Designing a nanobody against an archaeal autoantigen 1 protein

The target is a protein from unclassified Candidatus Hadarchaeia, annotated as Sjogren's syndrome/scleroderma autoantigen 1, and the sequence may be just one domain of it.

Target: MQDERIAKMTEMLLGGGKMLSVHCGTCKGPLFEFKGKVICPVCGERTEAAKAEAKPKAAPTEKVEGILSAKLNVLATQLEKETDHVKTLELLDRIKSILEVLEKLKER

The site lies on its C-terminal helices and the loop between them. The binder is a nanobody, numbered sequentially rather than by an antibody scheme.

Starting binder: QVQLVETGGGLVQPGGSLRLSCTASGFTSLIGFTTWYRQAPGKQRELVAVILTYLGATNYTDSVRGRFTISRDNTKNMVYLQMNSLKPEDTAVYYCNVNGGGSWGQGTQVTVSS

Predicted structure:
Amino acid sequence: MQDERIAKMTEMLLGGGKMLSVHCGTCKGPLFEFKGKVICPVCGERTEAAKAEAKPKAAPTEKVEGILSAKLNVLATQLEKETDHVKTLELLDRIKSILEVLEKLKER
Amino acid sequence: QVQLVETGGGLVQPGGSLRLSCTASGFTSLIGFTTWYRQAPGKQRELVAVILTYLGATNYTDSVRGRFTISRDNTKNMVYLQMNSLKPEDTAVYYCNVNGGGSWGQGTQVTVSS
């Protein structure tokens, strides 16, 4: 199902990838820019021609996804450093909530 | 919807090692982290380890830190728990869970004889 694609897109956003307004010609998923490269989370790095056509997307949905991705990165860093069991579970609940929101945005 | 299968449990002597595997069928878009829990008879289920599938960030409960290692094979939908230096107190049924969901597998029994 498309759930695997959504999970890979979520992982790309967590890594600081920026969602672009163009889609992969192979899997039709959105393309991302990461460290100057255009990447399909499913298919891998794209060619220079695809880079030339990619533009940053400014849609309101992408802005929310960017904010949530940055929050996930902060939470991941906190998770690795957390030594208290109760706080670890609390961090996981927050991460779960963000992932659920990201999934709902994709279902639209 | 998601079916979780834990394998790799067994009977082992103190100081021994086991490697548990968690396989998910019916892949879900909510796979952002995988946790291992364990439950000994008469006790509450407790967190053992967690891995964020994205960054590979991990954490462990204090009683297993340094002895257990959680990992994931990015090319296979599998998560592992390498359990070293096993102690009788590690005896429990071990369960994996994805994204804190309500779906649980049958678990795998780990028995450390003393």
């Amino acid at each position: 199902m498309q759930d695997e694609r959504i999970a890979k897109m979520t992982e790309m956003l967590l890594g600081g990838g920026k969602m672009l307004s163009v889609h992969c010609g192979t899997c039709k998923g959105p393309l991302f820019e990461f460290k100057g490269k255009v990447i399909c989370p499913v298919c891998g790095e794209r060619t220079e021609a695809a880079k030339a056509e990619a533009k940053p997307k400014a849609a309101p949905t992408e802005k929310v996804e960017g904010i949530l991705s940055a929050k996930l990165n902060v939470l991941a860093t906190q998770l690795e450093k957390e030594t208290d069991h109760v706080k670890t579970l609390e961090l996981l609940d927050r991460i779960k909530s963000i992932l659920e929101v990201l999934e709902k945005l994709k279902e639209r | 919807q998601v079916q979780l299968v834990e394998t790799g449990g067994g009977l082992v002597q103190p100081g021994g090692s086991l490697r548990l595997s968690c396989t998910a069928s019916g892949f879900t878009s909510l796979i952002g982290f995988t946790t291992w829990y364990r439950q000994a008879p008469g006790k509450q289920r407790e967190l053992v380890a967690v891995i964020l599938t994205y960054l590979g960030a991990t954490n462990y409960t204090d009683s297993v830190r340094g002895r257990f290692t959680i990992s994931r094979d990015n090319t296979k939908n599998m998560v592992y728990l390498q359990m070293n230096s096993l102690k009788p107190e590690d005896t429990a049924v071990y369960y994996c869970n994805v994204n804190g969901g309500g779906s649980w597998g049958q678990g795998t029994q780990v028995t450390v004889s003393s």

Every structure and outcome here comes from prediction, not from experiment.

Initially, the binder's Phe33 (CDR1), Val50 and Leu52 (CDR2) cover a hydrophobic patch formed by the target's Ala76, Leu79, Leu92, Ile95 and Leu99. Each variant is compared with the parent, the best design so far.

Engineered into the parent, Y54L and G100V loosen predicted binding. The binder's Tyr54 (CDR2) has no stable contact to lose, while its Gly100 (CDR3) hydrogen-bonds through the backbone to the target's Lys96. Branched valine may restrict that backbone, but the variant cannot be placed reliably.

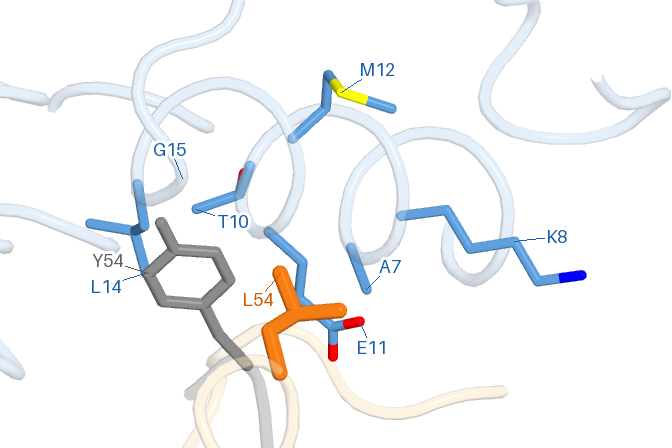
Y54L on the parent's pose near the target's Glu11 and Met12, with the old side chain gray, the new one orange and target residues blue. The close-ups each come from a single predicted structure, whose polar contacts are dashed; the text counts only contacts that most of the models share.

For predicted binding, F33W with Y54L is harmful. The binder's Phe33 rests against the target's Leu92, Ile95, Lys96 and Leu99. Tryptophan may be too bulky there, though no dependable pose emerges to show it.

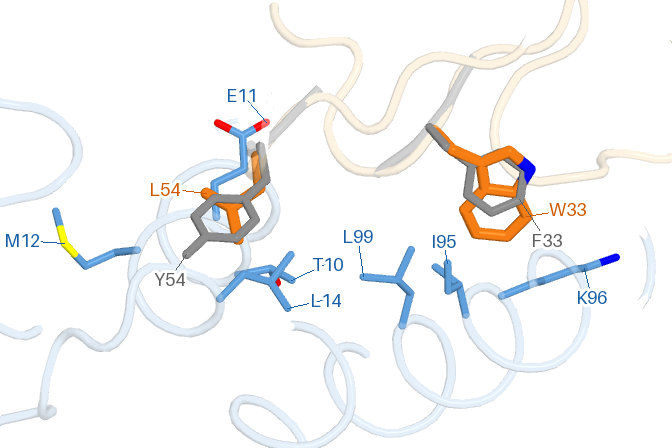
F33W and Y54L on the parent's pose, with the target's Glu11, Ile95 and Lys96.

If F33G and L52Y were made, binding would probably be compromised. Glycine removes the ring from the patch, and tyrosine brings a larger, more polar group where the binder's Leu52 meets the target's Ala76, Leu79 and Ile95. Either could explain why the placement becomes uncertain.

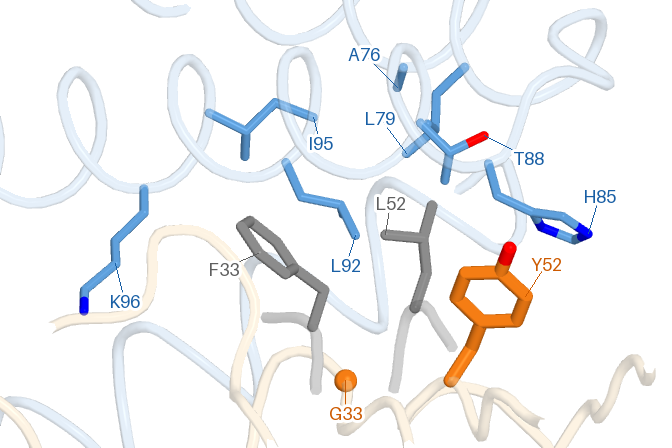
L52Y and F33G, with the target's Leu79, Leu92 and Ile95.

Introducing F33H and Y54P weakens modelled binding. Histidine is a more polar ring for the target's Leu92 and Ile95, and proline constrains CDR2. With no trustworthy pose, both explanations remain inferences.

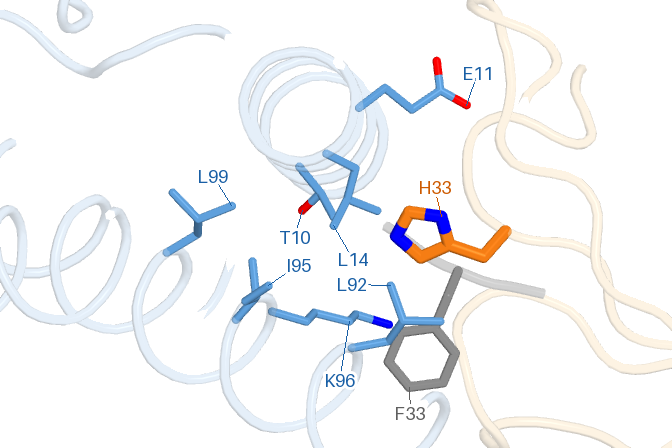
F33H, with the target's Leu92, Ile95 and Leu99.

The pair L52Y and Y54F is detrimental to predicted binding. Phenylalanine removes only a hydroxyl from a residue without lasting contacts, so crowding at binder position 52 seems the likelier cause. The pose is too uncertain to confirm this.

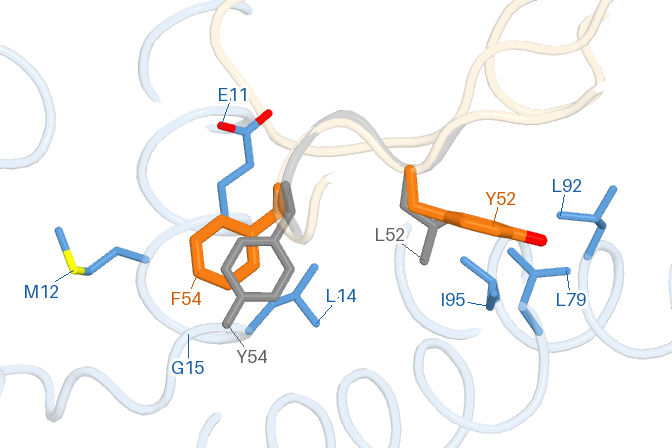
L52Y and Y54F on the parent's pose, with the target's Glu11, Leu79 and Ile95.

With L30R and A57V, binding would probably be greatly improved. In CDR1, Leu30 has no steady partner, whereas Arg30 reaches the target's Glu103, plausibly helped by their opposite charges. In CDR2, Val57 offers more surface than alanine to the target's Glu80, and the binder's framework Leu47 gains contact with the target's Thr88. The mutations share the credit, and this variant becomes the parent.

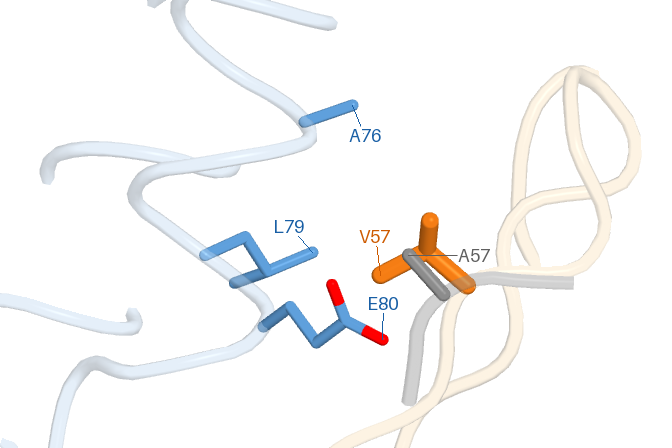
A57V, with the target's Ala76, Leu79 and Glu80.

Built into this parent, Y54F and N59S loosen predicted binding. In CDR2, Ser59 keeps the hydrogen bonds that Asn59 makes to the backbone of the target's Leu79 and Glu82, but the pose shifts. The ring at position 54 leaves the target's Leu72, which it touches in this parent, for Glu11. The binder's Asp62 and Arg65 gain contacts with the target's Thr83 and Glu82, apparently without compensating. Perhaps the shorter serine holds its bonds only by moving the binder.

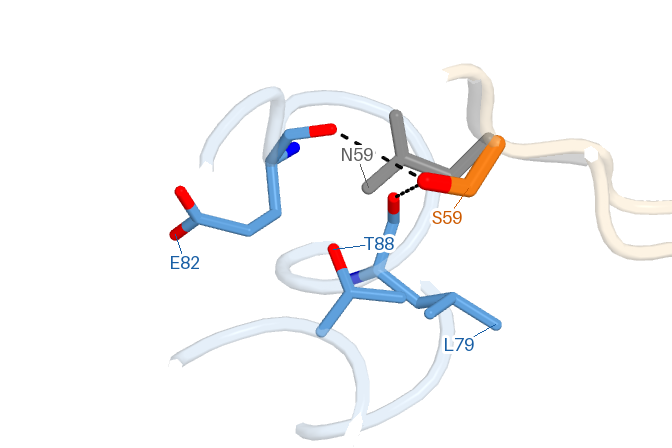
N59S, with the parent laid onto the new pose beside the target's Leu79, Glu82 and Thr88.

For modelled binding, T58S with N59F is very harmful, and no reliable pose remains. The binder's Thr58 only grazes the target's Glu80, so the likelier loss is at position 59, where a phenyl ring cannot replace asparagine's hydrogen bonds.

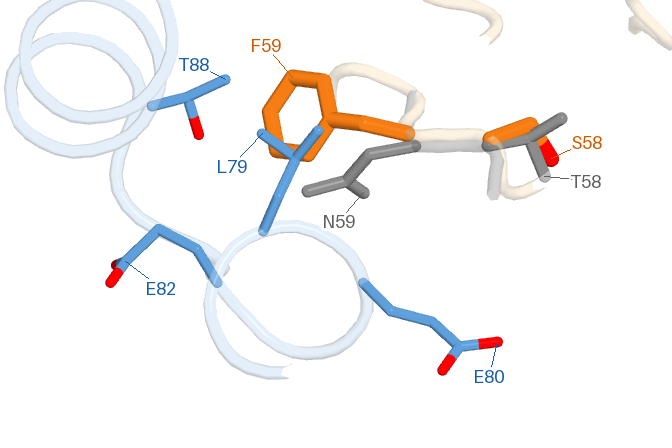
N59F and T58S on the parent's pose, with the target's Leu79, Glu80 and Glu82.

If Y54M and G100Y were made, binding would probably suffer. The binder's Met54 gives up tyrosine's contact with the target's Leu72, and its Tyr100 loses the backbone bond to the target's Lys96. Neither finds a stable replacement, so added bulk at position 100 brings no visible gain.

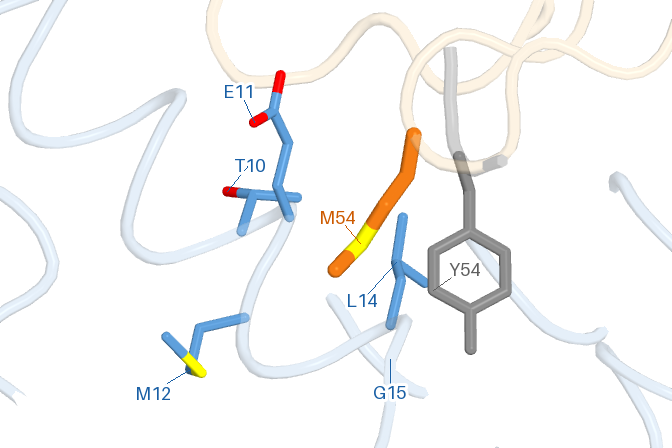
Y54M, with the parent laid onto the new pose beside the target's Glu11 and Met12.

Together, G32V and N59D sharply weaken predicted binding, leaving the placement unresolved. The binder's Gly32 (CDR1) skims the target's Leu99 and may lack room for valine. Aspartate resembles asparagine in shape but cannot donate hydrogen bonds, and it brings negative charge near the target's Glu80 and Glu82.

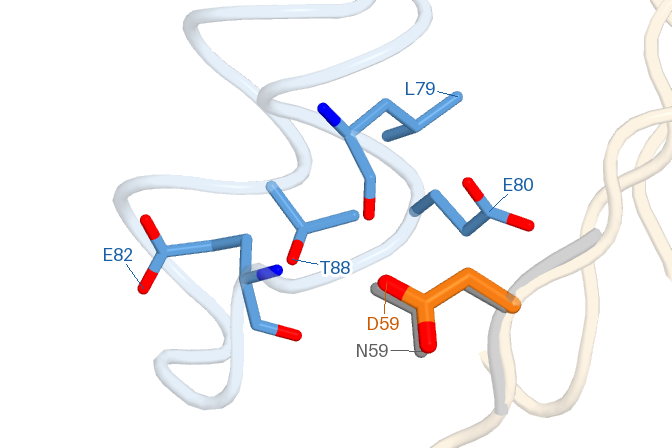
N59D on the parent's pose, with the target's Leu79, Glu80 and Glu82.

The combination of S29W and N59D is also very damaging to predicted binding, with no credible pose. The binder's Ser29 (CDR1) only brushes the target's Glu103. A second large loss with aspartate casts suspicion on N59D, although tryptophan's bulk may contribute.

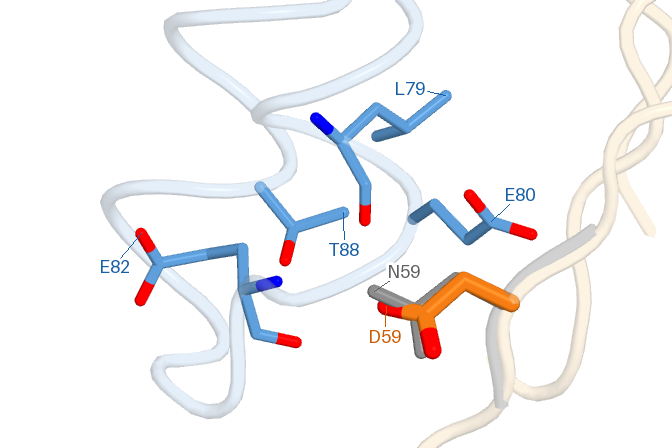
N59D on the parent's pose, near the target's Glu82 and Thr88.

With R30I and N99Q, binding would probably be severely compromised. Isoleucine removes the long, positive side chain that reaches the target's Glu103, while glutamine lengthens a CDR3 residue lightly touching the target's Lys96. The complex is too uncertain to separate these effects.

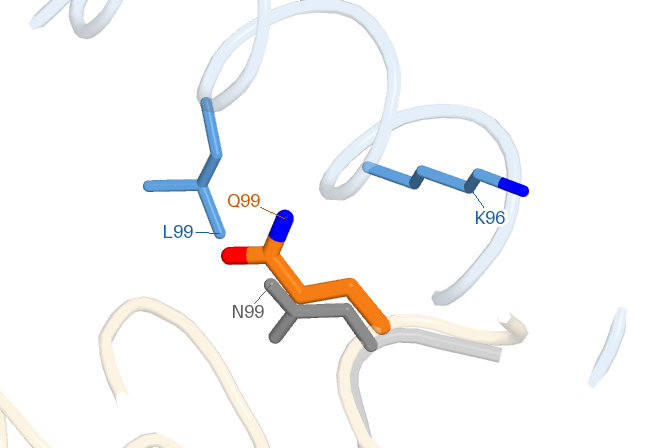
The binder's N99Q, with the target's Lys96 and Leu99.

Placed in the parent, R30N and L52Y greatly loosen modelled binding, and the model settles on no pose. Asparagine is short and neutral, probably a poorer partner for the target's Glu103, and tyrosine again displaces leucine from the hydrophobic patch.

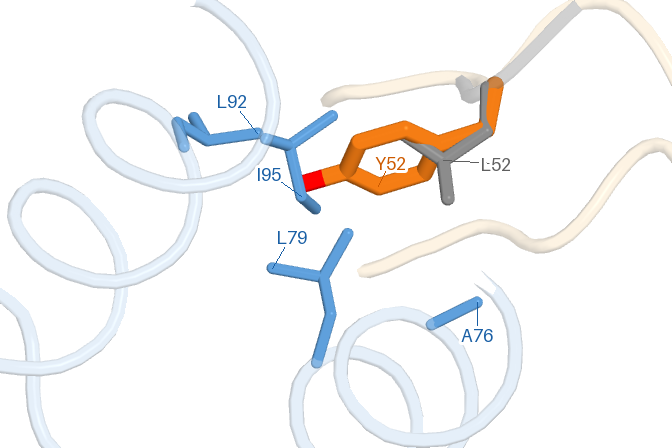
L52Y on the parent's pose, with the target's Ala76, Leu79 and Ile95.

For predicted binding, L52I with N59Y is strongly unfavorable. Isoleucine stays hydrophobic but branches closer to the backbone, and tyrosine is probably too long to reproduce asparagine's bonds to the target's Leu79 and Glu82. Without a reliable pose, the cost of isoleucine itself is unknown.

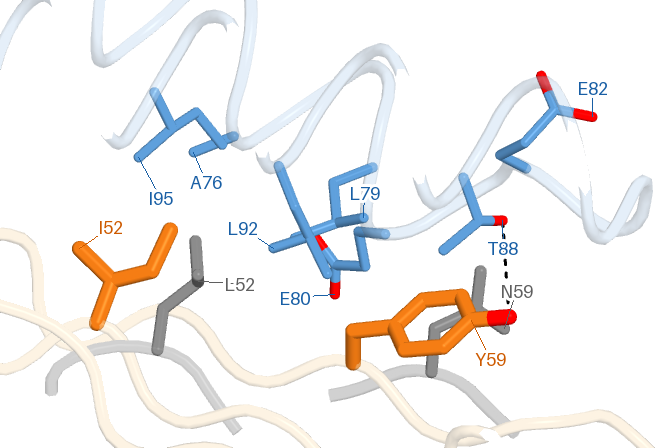
N59Y and L52I, with the target's Leu79, Glu82 and Ile95.

If L52F and T58N were made, binding would probably be far weaker. The binder's Thr58 has little contact to lose, which suggests that even a nonpolar ring fits poorly among the target's Ala76, Leu79 and Ile95. The variant's placement is again doubtful.

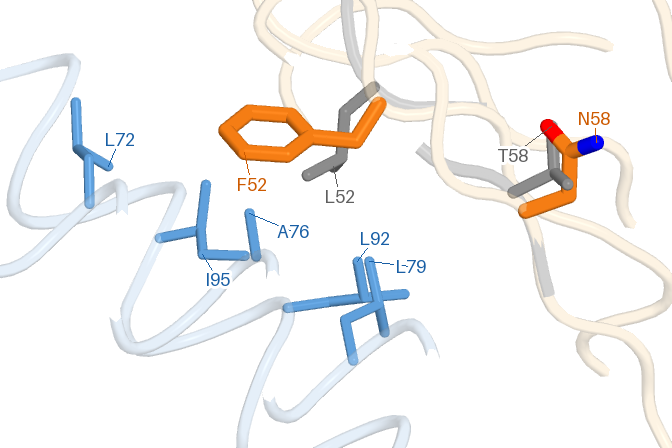
L52F and T58N, with the target's Ala76, Leu79 and Ile95.

Engineered into the parent, T34V and G100L tighten predicted binding. The binder's Leu100 keeps the backbone bond to the target's Lys96 and adds side-chain contact with its Leu92 and Asp93. Leucine, flexible and moderately sized, may fit where valine and tyrosine do not. Position 34 (CDR1) makes no steady contact before or after, though an indirect benefit is possible. Both mutations are carried forward.

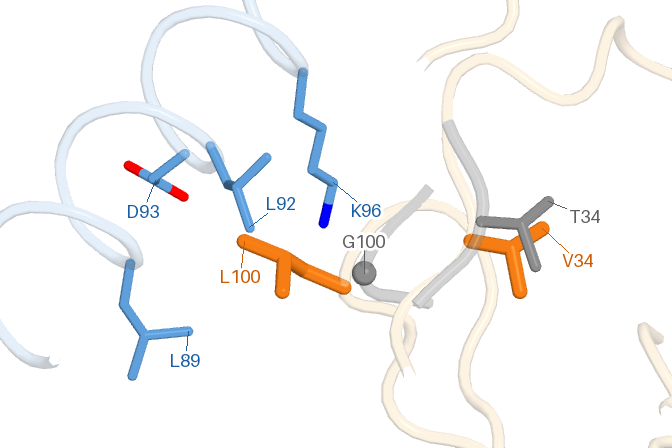
G100L and T34V, with the target's Leu92, Asp93 and Lys96.

For modelled binding, Y54F with V57T is beneficial. In this parent, Tyr54 touches the target's Leu72 and hydrogen-bonds to its Asn73. Phe54 trades that bond for a hydrophobic seat against the target's Leu72, Ile95 and Leu99. The binder's Thr57 keeps valine's contact with the target's Glu80, and its Val50 gains contact with the target's Leu79. Since Y54F also appears in weaker variants, its value probably depends on the accompanying residues. This variant is the new parent.

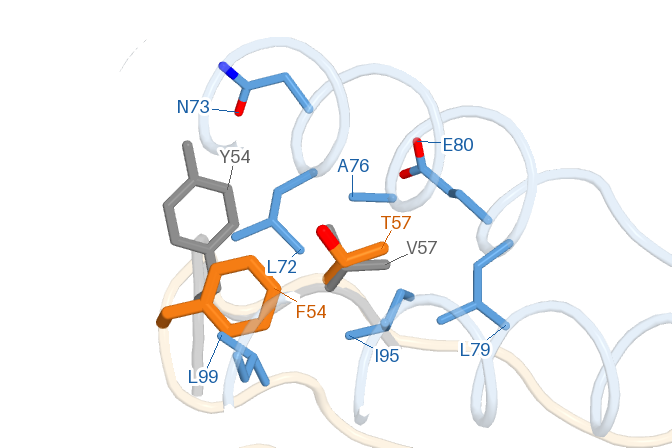
Y54F and V57T, with the target's Leu72, Glu80, Ile95 and Leu99.

If T57A and L100G were made, binding would probably be compromised. Both restore starting residues. The binder's Ala57 still meets the target's Glu80, and its Leu55 gains contact with the target's Asn73. Gly100 bonds through its backbone to the target's Lys96 but cannot cover Leu92 and Asp93, which supports a role for leucine without isolating it.

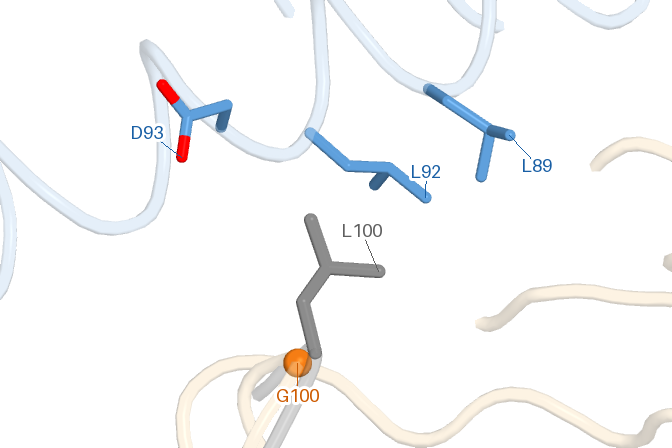
L100G, with the target's Leu89, Leu92 and Asp93.

The best design overall carries L30R, T34V, Y54F, A57T and G100L. It has a confidently modelled interface and is predicted to bind far better than the start.

Final binder: QVQLVETGGGLVQPGGSLRLSCTASGFTSRIGFVTWYRQAPGKQRELVAVILTFLGTTNYTDSVRGRFTISRDNTKNMVYLQMNSLKPEDTAVYYCNVNLGGSWGQGTQVTVSS

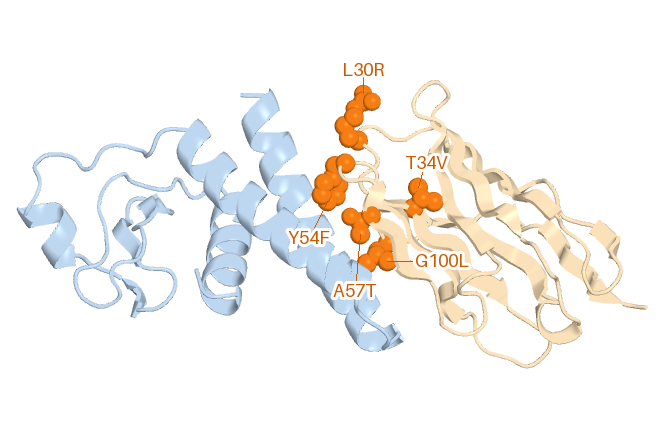
The final complex, with the target pale blue, the binder pale orange and side chains that differ from the start as orange spheres.

The predictions favor a closely fitted hydrophobic center. The binder's Phe33, Val50, Leu52 and Phe54 cover the target's Leu72, Ala76, Leu79, Leu92, Ile95 and Leu99, and its Leu100 extends that cover to Asp93.

At the edges, they favor Asn59 as a hydrogen-bond partner for the backbone of the target's Leu79 and Glu82, a small branched residue such as Thr57 against the target's Glu80, and Arg30 near the target's Glu103, although the final model shows Arg30 bonding through its backbone. The binder's Thr61 and Asn99 add hydrogen bonds to the target's His85 and Lys96, respectively.

They disfavor replacing Phe33 or Arg30, putting rings at binder position 52, putting aspartate or rings at 59, and using valine or tyrosine at 100. Because every variant changes two residues, these preferences are inferences, best supported where the same pattern recurs.